Minibinder design against a flavoprotein from Opitutae

Target, an Opitutae flavoprotein (possibly a single domain of it): MKILIVASSLNQESKSRQLADELELALKDKDDLEIDLLDLKEADLPLCDGGAAYEDERVIAAKEKVEAADGIVFASPIYVYNVNAAMKNFVELTGHSMKGKVAGFLCSAGGRMSYMSVMSLANSLMLDFRMFVLPRFVYVAAEDWEGSALKDEIKGRIGEFATSFQDFVGRMLD

Starting minibinder, 76 residues: SDEPLSVESWIDLMERLRRRARELRSEEFTERLQRLNVLFFEFQAYKDLGSEAALALAEEYKEAYREAEEALERHR

A model of the two together, with the target as the first chain:
Amino acid sequence: MKILIVASSLNQESKSRQLADELELALKDKDDLEIDLLDLKEADLPLCDGGAAYEDERVIAAKEKVEAADGIVFASPIYVYNVNAAMKNFVELTGHSMKGKVAGFLCSAGGRMSYMSVMSLANSLMLDFRMFVLPRFVYVAAEDWEGSALKDEIKGRIGEFATSFQDFVGRMLD
Amino acid sequence: SDEPLSVESWIDLMERLRRRARELRSEEFTERLQRLNVLFFEFQAYKDLGSEAALALAEEYKEAYREAEEALERHR
């Protein structure tokens, strides 16, 4: 079983990347699990143009990671009541490689009022790519941090997410 | 006595429907999978708001769940 974690923030001090790192830590203790991480800041993907961008070496490399994965976790900051533009662009470039796979979300936001903001991308994944999206997602607001560190209760929620996500991926592999 | 609104019950139903959709090459079961995923995700997202919309989603989801279970039984 292989899980790909996609961290979409382009910010050096990314809170959503910390959620991805905490998930990776929680998953390391699980048997028969390979974990890969794709940081979109480092991948430096071109914008999707509906044409030549699909043949870019960076896009091909990202698609190979998506194709190899059984489950994909989208770790994104919430900007303007949605995932960030880099995440949407990644899905535009690689979404055909996601078909029938399992998806989950880890989100960081300024406040709790944007709790529903994943619905747009989640609906696209379910309807365009027939992905199976784990309905429990982790949404972390500014108050869930102590300075630059996650509160222990949020680490606990990420651990519970890791268990549910791995179980769901395993059950959907048949 | 398991309620359809648990994530565990939903995962179990999704697994059963996917197996049958693949075995029968059935568009019906494929469509039921998509509908159940969308409805349950929307319910989970709205449930903590305590609104009439959340109650309506819960009822719509429970109906879709029951119909999917009945469809599985008809094709045993």
């Amino acid at each position: 079983m292989k899980i790909l974690i996609v961290a979409s923030s382009l910010n050096q001090e990314s809170k959503s990347r910390q959620l991805a790192d905490e998930l990776e830590l929680a998953l390391k203790d699980k048997d028969d699990l390979e974990i890969d991480l794709l940081d979109l800041k480092e991948a430096d993907l071109p914008l999707c143009d509906g044409g030549a961008a699909y043949e870019d070496e960076r896009v091909i490399a990202a698609k190979e990671k998506v194709e190899a994965a059984d489950g994909i976790v989208f770790a994104s900051p919430i900007y303007v009541y949605n995932v960030n533009a880099a995440m949407k662009n990644f899905v535009e470039l690689t979404g055909h490689s996601m078909k029938g796979k399992v998806a989950g979300f880890l989100c960081s936001a300024g406040g709790r009022m944007s709790y529903m903001s994943v619905m747009s991308l989640a609906n696209s994944l379910m309807l365009d790519f027939r992905m199976f999206v784990l309905p429990r997602f982790v949404y972390v607001a500014a108050e869930d941090w102590e300075g630059s560190a996650l509160k222990d209760e949020i680490k606990g929620r990420i651990g519970e997410f890791a268990t549910s996500f791995q179980d769901f991926v395993g059950r959907m592999l048949d | 006595s398991d309620e359809p609104l648990s994530v565990e019950s939903w995962i179990d139903l999704m697994e059963r429907l996917r197996r049958r959709a693949r075995e029968l090459r059935s568009e019906e079961f494929t469509e039921r999978l998509q509908r159940l995923n969308v409805l349950f995700f929307e319910f989970q997202a709205y449930k903590d708001l305590g609104s009439e919309a959340a109650l309506a989603l819960a009822e719509e989801y429970k109906e879709a769940y029951r119909e999917a279970e009945e469809a599985l039984e008809r094709h045993r």

The site is largely hydrophobic. It includes a helical stretch of the target bearing M116, M119, M126 and L127, a loop running from R130 to F137, and a second helical stretch bearing F168, R171 and M172. In the starting design, binder helix 1 lies against the loop and the F168 stretch, while helix 2 spans the loop and the methionine-rich stretch. All structures and binding outcomes here are computed predictions, not assay results.

Each variant is compared with the parent sequence, meaning the best design up to that point.

1. Y46F leaves predicted affinity about the same. On helix 2, binder Y46 rests against target M116, and phenylalanine does likewise. The ring appears sufficient for this contact, with little contribution from the tyrosine hydroxyl. The parent sequence keeps Y46.

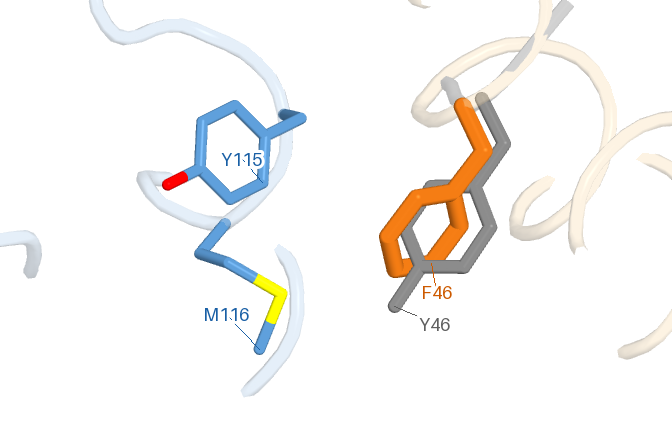
Y46F, with the old side chain in gray, the new one in orange, and target Y115 and M116 in blue. Throughout, dashed lines are the polar contacts of just the one model drawn; the description keeps to bonds found in a majority of the models.

2. R18L/N37F is predicted to bind more weakly. In the parent sequence, R18 on helix 1 hydrogen bonds to the backbone of target G100 and M172 and lies against F132 and M172. Binder N37, on helix 2, contacts target M126 and F132 and hydrogen bonds to the backbone of V133. Neither new side chain can form such bonds, which may explain the loss. However, the variant has no reliably modelled binding mode, and the pair alone cannot show which mutation is responsible. Neither is kept.

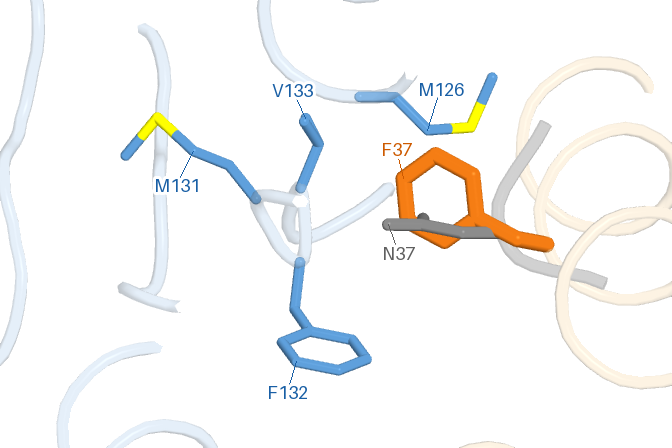
The N37F mutation with target M126, M131, F132 and V133.

3. N37V weakens the modelled interaction and is dropped. The binder cannot be placed on the target with confidence, so the contacts of valine are unknown. A likely reason for the loss is that the asparagine amide satisfies a backbone group of target V133 within an otherwise greasy patch, which neither valine nor phenylalanine can do.

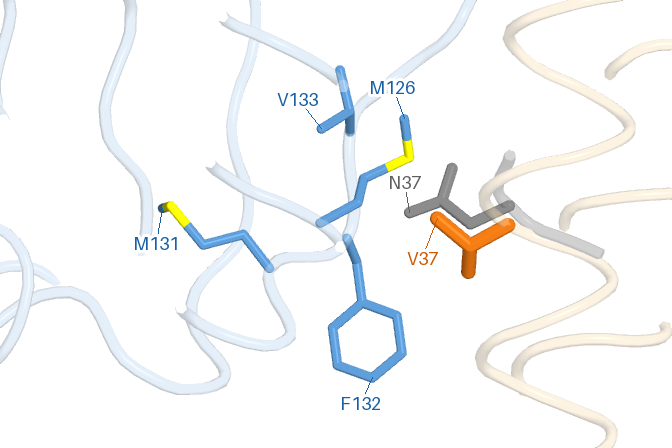
N37V beside target M126, M131, F132 and V133.

4. With E42W, predicted affinity falls. Binder E42, on helix 2, lies against target M119. Tryptophan might seem a natural partner for a methionine, but the variant yields no dependable structure of the complex. The indole may be too bulky here, although there are no contacts to confirm this. E42 stays.

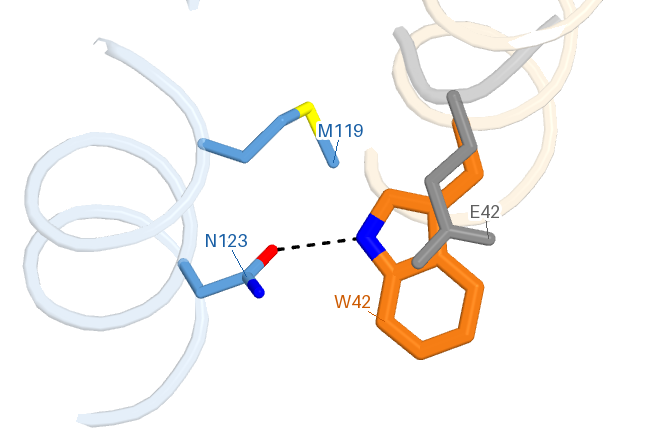
E42W with target M119 and N123.

5. V38Q ranks about level with the parent sequence. Binder V38, on helix 2, sits against target M126 and L127, whereas glutamine only grazes N123 and M126. Nearby, binder Q34 loses its hydrogen bond to the backbone of target M126 and gains contact with R130. The valine's packing seems dispensable, or else the rearrangement compensates for it. The mutation is not carried forward.

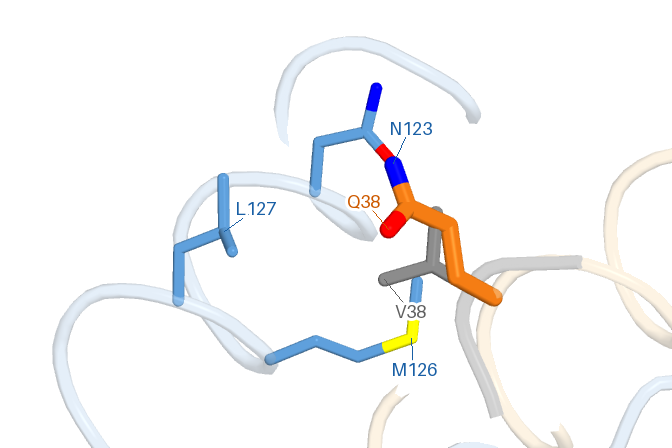
V38Q with target N123, M126 and L127.

6. R22K makes no appreciable difference to predicted binding. Binder R22, on helix 1, only brushes target L173 and D174, and lysine makes no lasting contact. The mutation preserves the charge at the rim of the interface, where there is probably little to lose. The parent sequence is unchanged.

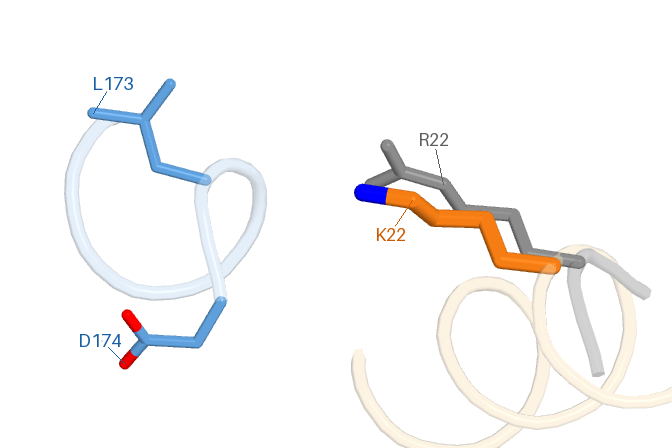
R22K and target residues L173 and D174.

7. W10F is predicted to bind more tightly. On helix 1, both tryptophan and phenylalanine pack against target P135 and F168, so the contacts alone do not explain the gain. The smaller ring, which lacks the polar indole NH, may fit more comfortably against the proline and the aromatic side chain. W10F enters the parent sequence.

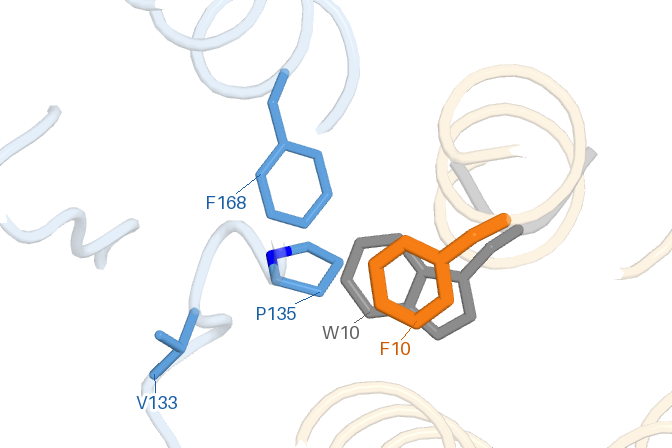
W10F with target V133, P135 and F168.

8. E15R is predicted to diminish binding. Binder E15, on helix 1, lies along target R171 and forms a salt bridge with it. Arginine keeps the packing but replaces an attractive charge pair with two positive groups, the probable cause of the decline. Gains elsewhere, a salt bridge from binder E27 to target R130 and contact between binder A45 and target M116, do not make up the difference. E15 is retained.

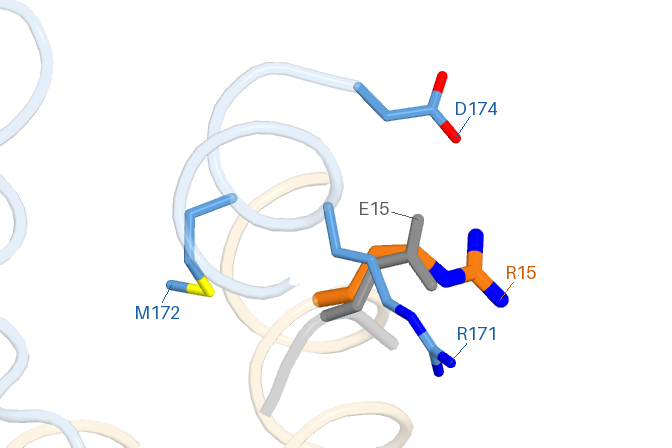
E15R with target R171, M172 and D174.

9. Predicted affinity holds steady with R19Q. Neither side chain at this helix 1 position engages the target consistently, which fits the neutral result. Binder N37 picks up packing against target V133, without evident benefit. The parent sequence keeps R19.

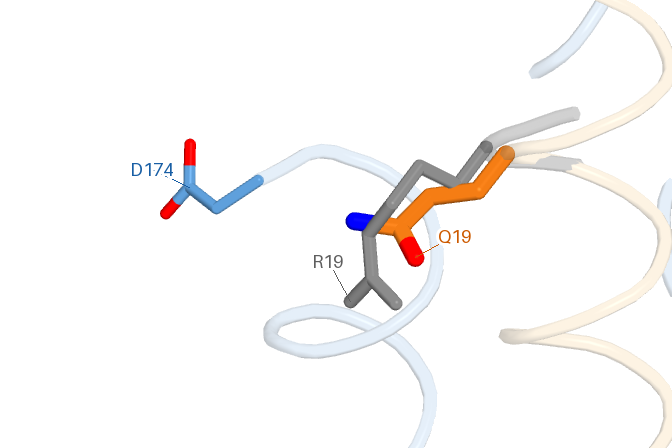
R19Q shown with target D174.

10. R18L on its own leaves the modelled interaction about as strong as before. Leucine gives up the arginine's hydrogen bond to the backbone of target M172 but still packs against F132 and M172, so nonpolar contact seems enough here. This points to N37F as the likelier source of the loss in variant 2, though the parent sequence has since acquired W10F. R18L is not adopted.

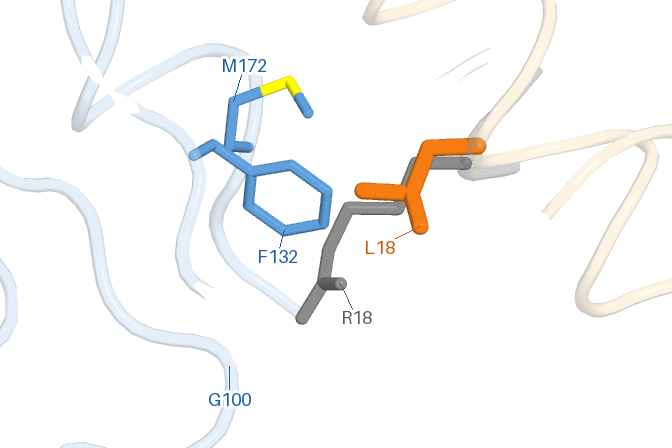
R18L with target G100, F132 and M172.

11. I11A/E15S ranks lower. On helix 1, binder I11 contacts target F168 and R171, while the shorter alanine reaches only F168. Serine at binder position 15 still touches target R171 and hydrogen bonds to its backbone, but the salt bridge is gone. Both mutations plausibly loosen the hold around R171, and their shares cannot be separated. Both are discarded.

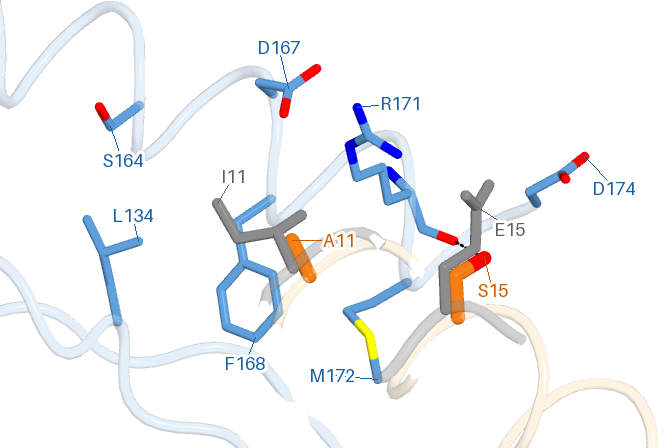
I11A/E15S with target residues including D167, F168, R171 and M172.

12. The modelled interaction gets weaker with F10M. Binder F10 packs against target P135 and F168, whereas methionine only skims P135. Added contact between binder A45 and target M116 does not compensate. Taken with variant 7, this suggests that a compact, rigid ring suits the spot better than either a larger ring or a flexible chain. F10 remains.

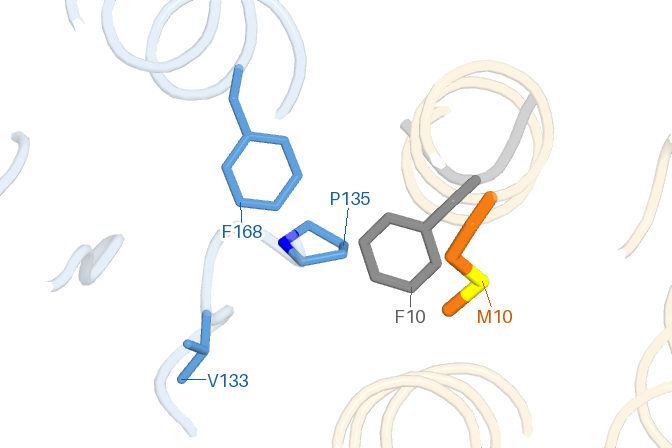
F10M with target V133, P135 and F168.

13. With I11L/F41M, predicted affinity rises sharply. Leucine at binder position 11 contacts target F168 and R171, as isoleucine does. On helix 2, methionine keeps the contacts of binder F41 with target M119, V133, P135 and F137, leaves V118 and A122, and reaches M126. The surroundings also shift: binder E8 replaces D12 in a salt bridge to target R171, and binder R22 hydrogen bonds to the backbone of target M172. Binder F10 loses its packing against target F168, as does binder Q44 against target P135. A flexible methionine may follow the surface between helix and loop better than a ring, and leucine's different branching may help helix 1 settle, but neither mutation is tested alone. Both pass into the parent sequence.

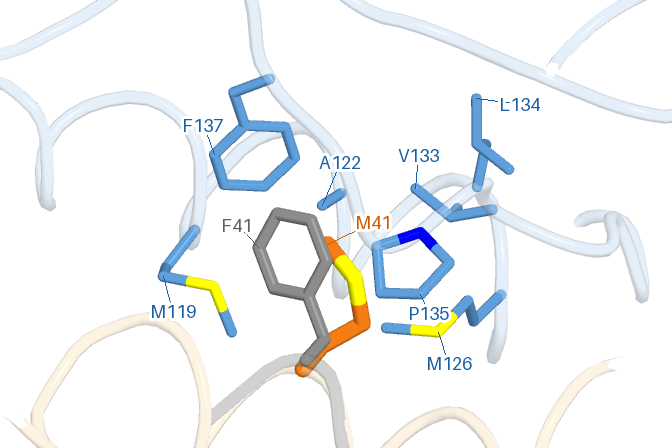
The F41M mutation among target M119, A122, M126, V133, P135 and F137.

14. Q44V is predicted to boost binding. In the parent sequence, Q44 on helix 2 makes only glancing contact with target P135, while valine packs against target F137. The benefit probably comes from replacing a loosely engaged polar side chain with a small hydrophobic one that meets the aromatic ring. Q44V is carried forward.

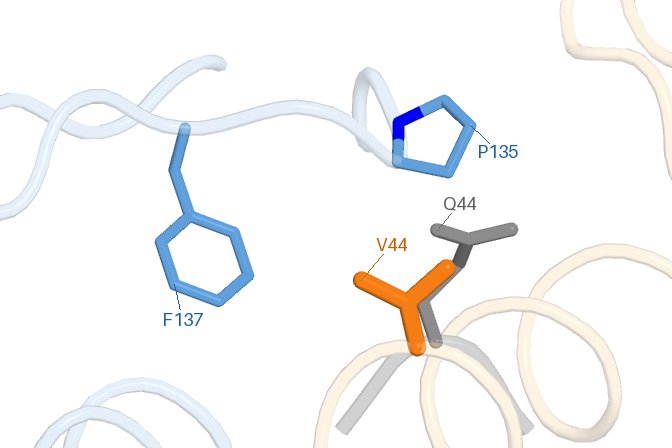
Q44V with target P135 and F137.

15. V7S/V38I is predicted to bind more weakly. Binder V7, on helix 1, rests against target P135 and R136, and serine makes no stable contact in its place. Isoleucine at binder position 38 keeps the contacts with target M126 and L127, but binder Q34 and N37 lose their packing against target L127 and V133, respectively. The decline could reflect the lost contact at position 7, crowding by the larger residue at 38, or both. The parent sequence stays as it is.

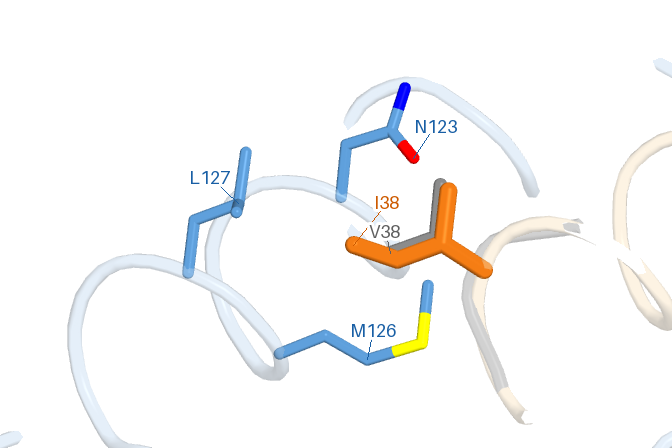
The V38I mutation with target N123, M126 and L127.

The best design overall is variant 14, which carries W10F/I11L/F41M/Q44V. It is predicted to bind far more tightly than the starting design, and its interface is modelled with confidence.

Final sequence: SDEPLSVESFLDLMERLRRRARELRSEEFTERLQRLNVLFMEFVAYKDLGSEAALALAEEYKEAYREAEEALERHR

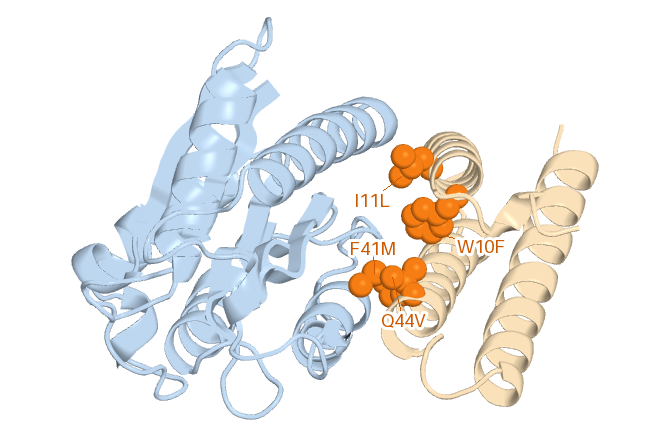
The whole final complex, with the target in pale blue, the binder in pale orange, and side chains that differ from the start as orange spheres.

Against this target, the predictions favor well-fitted hydrophobic side chains over sheer bulk, gathered around the target loop from F132 to F137. At binder position 10, phenylalanine against target P135 outranks both tryptophan and methionine. Leucine at 11 and methionine at 41 are favored as a pair, the first facing target F168 and R171 and the second bridging the loop and target M119 and M126. At 44, a small nonpolar residue such as valine suits target F137. Binder V7, M14, L33 and F40 also cover the loop in the model, although none is tested individually.

The predictions also favor keeping specific polar partners: asparagine at binder position 37 for the backbone of target V133, and glutamate at 15 for target R171. Binder positions 18, 19, 22, 38 and 46 tolerate the single mutations tried, with no clear gain. The changes they advise against are a nonpolar residue at 37, a positive charge at 15, tryptophan at 42, joint shortening of 11 and 15, and the V7S/V38I combination.